Scientist: The target is a DUF433 domain-containing protein from Actinomycetota: MRQRLSEGARRAHMPERTLAQRYVEEGLRHDAHPLIQFLDGPSGRRASLVGRGLNVWEVVATVRDNEGSINEAAEYLQIPIGLVEAAVAYYGEYRDEVDAEIELNEAEYERGRAAAIAGEQALRG

The starting nanobody, numbered sequentially along its chain: QVQLQESGGGLVQAGGSLRLSCAASGSISGSYWLTWYRQAPGKQREWVATMFRSGRAIYASSVEGRFTLSRDNAKNTVYLQMNSLKPEDTAVYYCNLLTRSGDYWGQGTQVTVSS

Predicted starting complex, target first:
Amino acid sequence: MRQRLSEGARRAHMPERTLAQRYVEEGLRHDAHPLIQFLDGPSGRRASLVGRGLNVWEVVATVRDNEGSINEAAEYLQIPIGLVEAAVAYYGEYRDEVDAEIELNEAEYERGRAAAIAGEQALRG
Amino acid sequence: QVQLQESGGGLVQAGGSLRLSCAASGSISGSYWLTWYRQAPGKQREWVATMFRSGRAIYASSVEGRFTLSRDNAKNTVYLQMNSLKPEDTAVYYCNLLTRSGDYWGQGTQVTVSS
Repeated sequence: MRQRLSEGARRAHMPERTLAQRYVEEGLRHDAHPLIQFLDGPSGRRASLVGRGLNVWEVVATVRDNEGSINEAAEYLQIPIGLVEAAVAYYGEYRDEVDAEIELNEAEYERGRAAAIAGEQALRG
Repeated sequence: QVQLQESGGGLVQAGGSLRLSCAASGSISGSYWLTWYRQAPGKQREWVATMFRSGRAIYASSVEGRFTLSRDNAKNTVYLQMNSLKPEDTAVYYCNLLTRSGDYWGQGTQVTVSS
């Protein structure tokens, strides 16, 4: 165990104690939220839906933009309502963290949303 | 502008029940993502439950099966029915309404559960 922790900390460019604390915290969070995993991404470590290419912050931003409609968010994201609910449950517990992730990624989120709206209008035309 | 008013808190014996109310005034068109949080002294704020626009609700595992959200649209009020209360449920309870235009909080209501 100690050698794997040391190697992991070296690869992650952080102290062993810091990496161990992260693993314990993420493990506890996963026990409480079994449909949520933690992945490295361009803007850092973040919560994500297991088995999907969607971060929790993306799902929450989508529910917010659909005025709290989990049906509309699930339809837009093409995922089951249960996964939207899992993301919102995680958000309820770690609200400040997820809000910060939304803010950090706001420009990318808004570009994707604008492109989707324009595409739908063109298809209707 | 939305204003939220919590009520229904108080002192109750372990095993007892309370019903909290979150009454909204003003315009809340198109949005109904209402969340209850609680905060005990010296602890971080804890998520309790969320009600979606449809009326469907999700709950923190610590309260699932004991707490139930419901809604009275005529009174523009969401209720949190708290049964089988435990001393660890002691906290100030806050309602939060998250809309597209804003993030609104009530002032909180104290719930104290004695053994």

Colleague: All structures and binding outcomes here are computed predictions, with no experiments behind them.

Scientist: In the first step, is p.Ser31Ile/p.Phe52Arg/p.Ile58Thr tolerated without loss of affinity?

Colleague: No, predicted affinity falls sharply, and no reliable pose emerges. The binder's Ser31, in CDR1, only grazes target Glu67. In CDR2, Phe52 rests on target Ile70 and Val88, and Ile58 on Glu85, Val88 and Ala89. Putting charged and polar groups on that largely hydrophobic patch may be costly, though the mutations can't be judged separately.

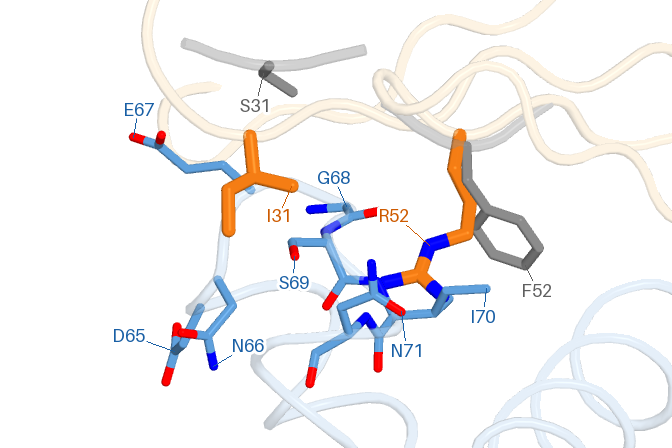
Binder mutations p.Phe52Arg and p.Ser31Ile, overlaid on the earlier pose near target Glu67 and Ile70, with old side chains gray, new ones orange and target residues blue. Dashes in these pictures mark polar contacts in a single prediction; some don't hold up in repeat predictions, and the text doesn't count them.

Scientist: Tell me plainly whether p.Ser31Tyr/p.Phe52Trp/p.Ile58Val helps or harms.

Colleague: It harms predicted binding badly, leaving the placement uncertain. Both CDR2 residues stay hydrophobic, but tryptophan may crowd target Ile70 and Val88, while valine has less reach toward Ala89. The added CDR1 bulk could also matter.

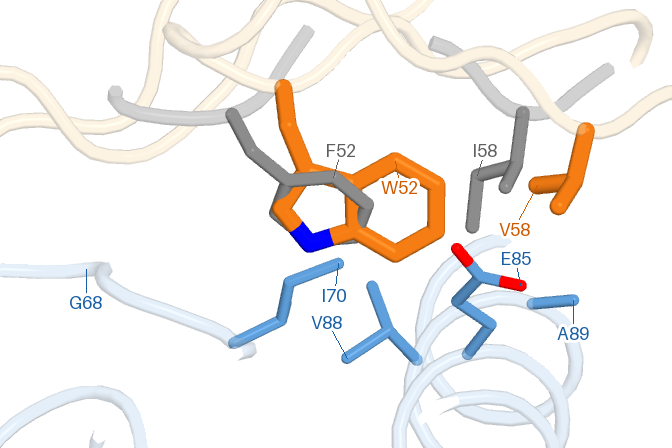
Binder mutations p.Phe52Trp and p.Ile58Val near target Ile70, Glu85, Val88 and Ala89.

Scientist: Would p.Leu98Gln tighten or loosen the grip?

Colleague: Loosen it greatly, in the prediction, with no dependable pose remaining. In this design, CDR3's Leu98 lies against target Arg64. Arginine's hydrocarbon stem can support a leucine, and a polar amide may be a poor substitute in this arrangement.

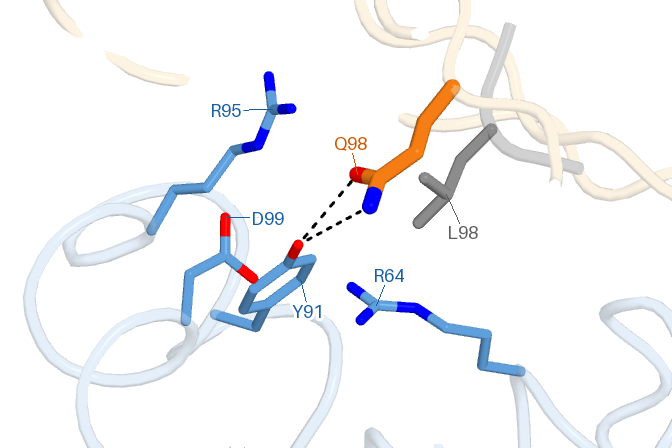
Binder mutation p.Leu98Gln near target Arg64, Tyr91 and Arg95.

Scientist: Classify the effect of p.Trp33Phe on binding as increased, decreased or unchanged.

Colleague: Essentially unchanged, as predicted. CDR1's Trp33 covers target Val60, Val63, Arg64, Gly68, Val88 and Tyr91. The smaller ring keeps Val63, Val88 and Tyr91, and binder Arg100 gains a salt bridge to target Glu67, perhaps offsetting the lost coverage. The starting sequence remains the working design.

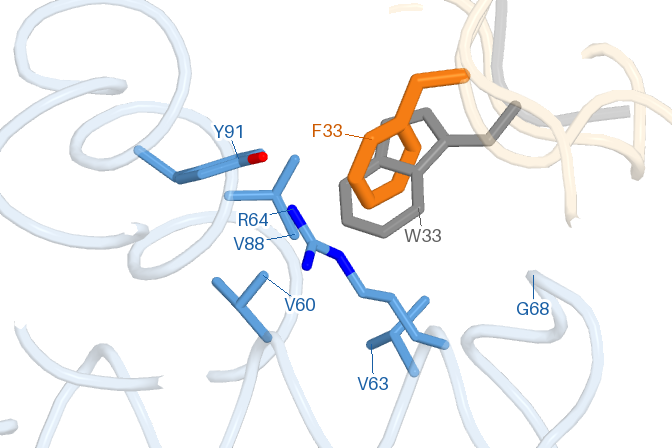
Binder mutation p.Trp33Phe among target Val60, Val63, Val88 and Tyr91.

Scientist: Would p.Gly30Ala/p.Arg53Phe/p.Asn96Asp be a move backward?

Colleague: Yes, modelled binding worsens greatly, and the docking is unresolved. CDR1's Gly30 only skims target Glu67, but CDR2's Arg53 forms salt bridges with Glu67 and Glu72, which phenylalanine cannot make. CDR3's Asn96 hydrogen-bonds to target Arg95. Aspartate could suit that partner, so losing Arg53 is a plausible but unproven cause.

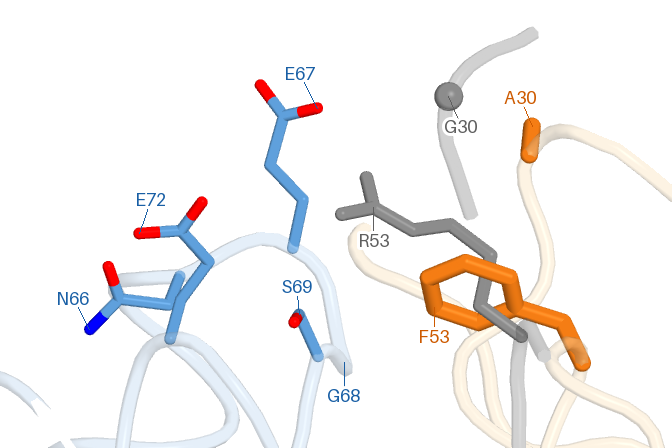
Binder mutations p.Arg53Phe and p.Gly30Ala near target Glu67 and Glu72.

Scientist: Is p.Tyr32His bad news for binding?

Colleague: No, the prediction is about neutral. Either ring at this CDR1 position merely brushes target Glu67, so there seems little to gain or lose. The working design keeps tyrosine.

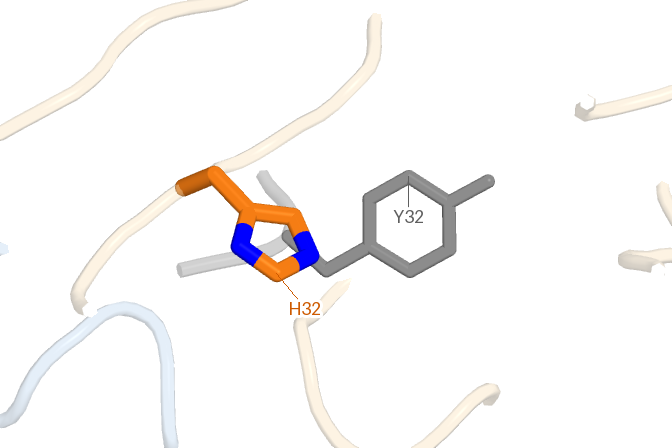
Binder mutation p.Tyr32His, with no target residue near enough to be drawn.

Scientist: Is p.Leu98Arg tolerated?

Colleague: No, much of the predicted affinity is lost, along with any trustworthy pose. It replaces the CDR3 leucine's contact with a positive charge near target Arg64 and Arg95, so repulsion is a reasonable suspect.

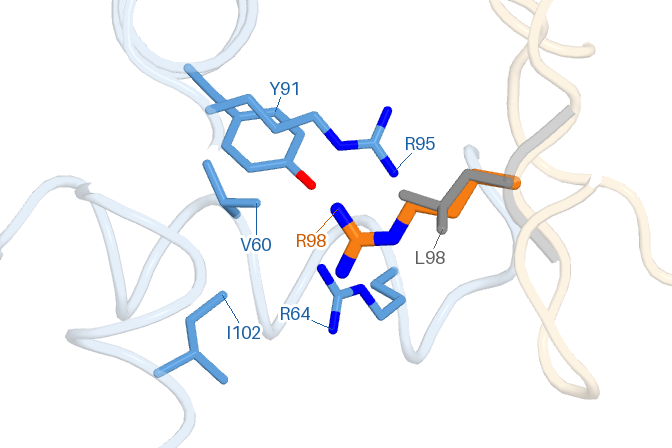
Binder mutation p.Leu98Arg, overlaid on the earlier pose near target Arg64, Tyr91 and Arg95.

Scientist: Does p.Gly30His/p.Arg56Tyr/p.Leu98Trp help or harm?

Colleague: It harms computed binding severely, and no clear placement results. CDR2's Arg56 lies along target Glu85 and pairs with its charge, whereas tyrosine is neutral. Tryptophan may also be too large beside target Arg64, and histidine removes glycine's flexibility from CDR1. Any of these could contribute.

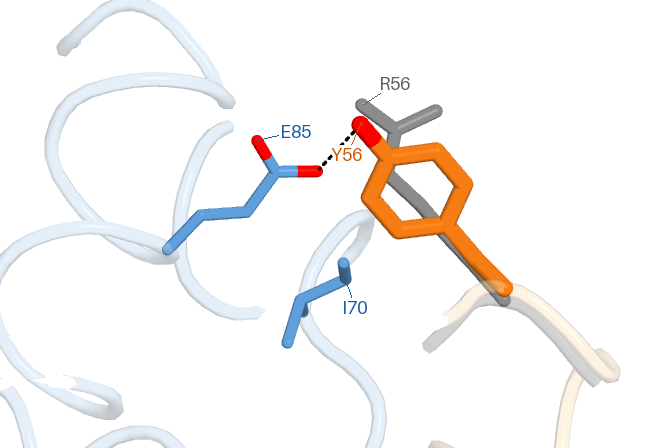
Binder mutation p.Arg56Tyr near target Ile70 and Glu85.

Scientist: Would p.Trp33Leu tighten or loosen the hold?

Colleague: It is expected to loosen it clearly, and the pose becomes uncertain. Leucine is hydrophobic too, but lacks the broad, flat face that this CDR1 residue presents to target Val63, Val88 and Tyr91. Since phenylalanine is tolerated, an aromatic ring seems to matter.

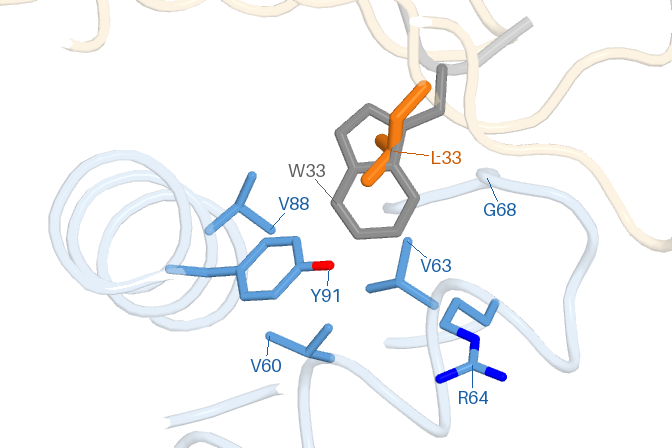
Binder mutation p.Trp33Leu near target Val63, Val88 and Tyr91.

Scientist: How would you classify binding with p.Arg53Lys/p.Arg56His/p.Leu98Pro?

Colleague: Strongly decreased in the prediction, without a credible pose. Lysine retains the charge facing target Glu67 and Glu72, but with different geometry. Histidine is shorter and mostly neutral, so it probably gives up the salt bridge to target Glu85, and proline may distort CDR3. Their effects can't be untangled.

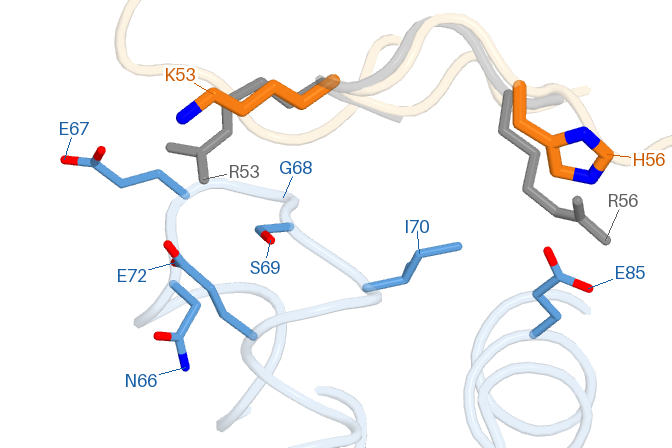
Binder mutations p.Arg53Lys and p.Arg56His, overlaid on the earlier pose near target Glu67, Glu72 and Glu85.

Scientist: Would p.Ile58Phe/p.Thr99Ser/p.Arg100Gly set this binder back?

Colleague: No, predicted binding clearly improves, and this becomes the working design. The pose shifts. In CDR2, Phe58 keeps isoleucine's contacts with target Glu85 and Ala89 and trades Val88 for Ala86. In CDR3, Thr99 has no steady partner, while Ser99 just reaches target Glu67. Arg100 sits close to the like-charged target Arg113; glycine removes that charge and lightly touches Glu67 and Gly68.

Elsewhere, binder Ser54 gains a hydrogen bond to target Glu85, and Arg56 one to the backbone of target Gly82. Framework Trp47 leaves target Ala89 and meets His33, while binder Trp33 loses target Tyr91. Better packing and less repulsion are both plausible, but no single mutation can take the credit.

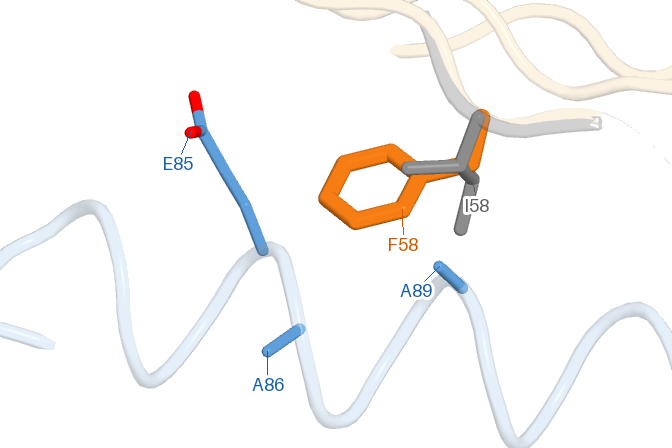
Binder mutation p.Ile58Phe beside target Glu85, Ala86 and Ala89, with the old binder overlaid on the new pose.

Scientist: On that working design, is p.Tyr32Glu/p.Phe52Tyr/p.Phe58Trp bad news?

Colleague: Yes, predicted binding suffers heavily, and the binder has no settled position. CDR1's Tyr32 now leans on target Gly68 and Ile70, an awkward place for a charge. In CDR2, tyrosine adds a hydroxyl where Phe52 meets target Ile70, Glu85 and Val88, and tryptophan may overfill the space by Ala86 and Ala89. The culprit isn't isolated.

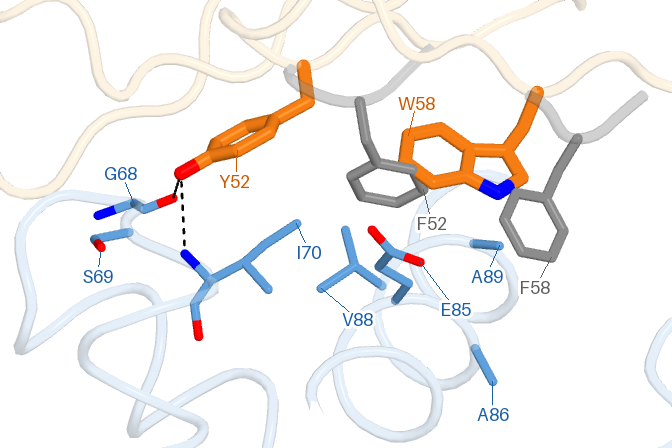
Binder mutations p.Phe52Tyr and p.Phe58Trp near target Ile70, Glu85, Ala86, Val88 and Ala89.

Scientist: Is p.Trp33Leu tolerated in this background?

Colleague: No, the predicted loss of affinity is large this time, with no convincing pose. Trp33 now spans target Val63, Gly68, Ile70 and Val88. Its partners differ somewhat, but leucine again appears unable to stand in for a ring.

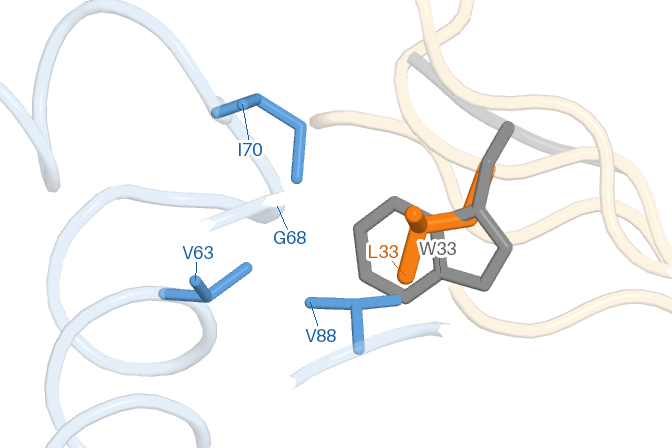
Binder mutation p.Trp33Leu, overlaid on the earlier pose near target Val63, Gly68, Ile70 and Val88.

Scientist: Plainly, does p.Arg56Ile help or harm?

Colleague: It does great harm to modelled binding, and the pose is left in doubt. This CDR2 arginine lies against target Glu85, forms a salt bridge with it and hydrogen-bonds to Gly82's backbone. Isoleucine's side chain can supply neither polar interaction. As a lone mutation, it supports the idea that the tyrosine and histidine tried here are also liabilities.

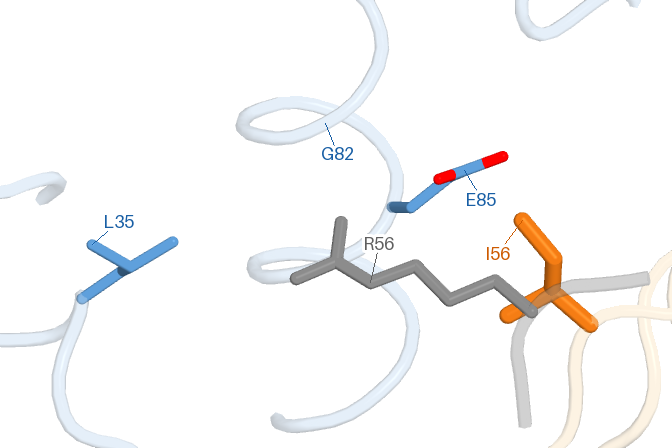
Binder mutation p.Arg56Ile near target Leu35, Gly82 and Glu85.

Scientist: Would p.Asp103His tighten or loosen the grip?

Colleague: Loosen it a great deal, by prediction, with no secure placement. CDR3's Asp103 forms a salt bridge with target Arg95. Histidine lacks the negative charge, which suggests that this pairing is an important anchor.

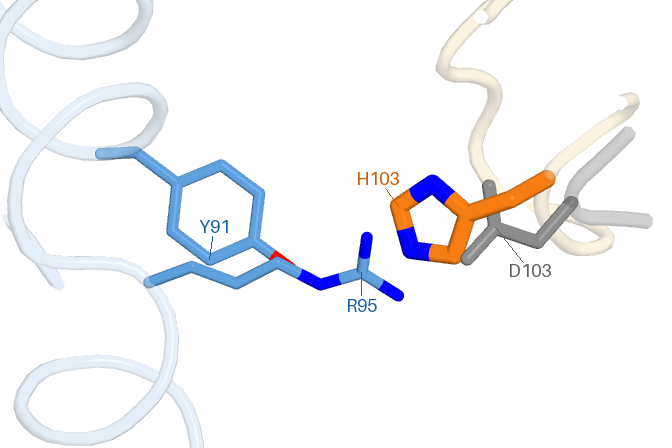
Binder mutation p.Asp103His near target Tyr91 and Arg95.

Scientist: Classify p.Leu98Gln on the current working design: is binding increased, decreased or unchanged?

Colleague: Clearly increased in the prediction, so the mutation is kept. In the shifted pose, CDR3's Leu98 no longer lies against target Arg64 and only grazes Arg95. Glutamine lightly touches target Tyr91 and Arg95, while framework Tyr37 loses its hydrogen bond to Arg95. These contacts don't explain the gain. The contrast with the third step may arise because leucine now has little packing to lose.

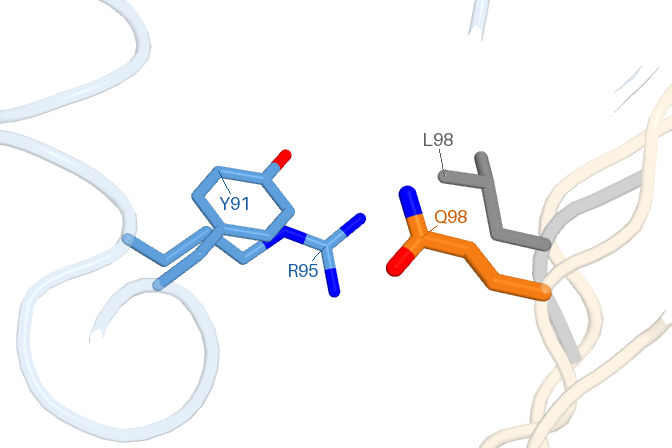
Binder mutation p.Leu98Gln beside target Tyr91 and Arg95.

Scientist: Which design is best overall?

Colleague: That last one, carrying p.Ile58Phe/p.Leu98Gln/p.Thr99Ser/p.Arg100Gly. It is predicted to bind far better than the start, although confidence in its interface is only moderate.

Its sequence is: QVQLQESGGGLVQAGGSLRLSCAASGSISGSYWLTWYRQAPGKQREWVATMFRSGRAFYASSVEGRFTLSRDNAKNTVYLQMNSLKPEDTAVYYCNLQSGSGDYWGQGTQVTVSS

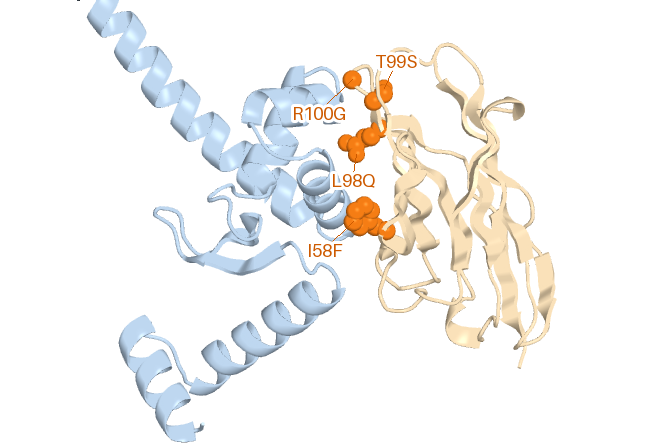
The whole final complex, with the target pale blue, the binder pale orange and side chains that differ from the start shown as orange spheres.

Scientist: What does this target want from a binder?

Colleague: The predictions favor an aromatic center flanked by complementary charges. Binder Trp33 and Phe52 cover the hydrophobic patch formed by target Val63, Ile70 and Val88, and Phe58 lies along the helix at Glu85, Ala86 and Ala89. Only position 33 is tested alone among these, and it seems to need a ring. Framework Tyr37 and Trp47 extend the interface around target Gly92, with Tyr37 hydrogen-bonding to its backbone.

Around that center, they favor binder Arg56 and Ser54 facing target Glu85, and binder Asp103 facing target Arg95. The final CDR3 also has Gly100 forming a backbone hydrogen bond with target Glu67, and a polar Gln98 that is favored only in the shifted pose.

They argue against leucine at binder position 33, removing the charge at 56 or 103, and, at least in the starting pose, arginine at 98. Replacing Phe52 or Arg53 also looks risky, though that evidence comes only from combined mutations.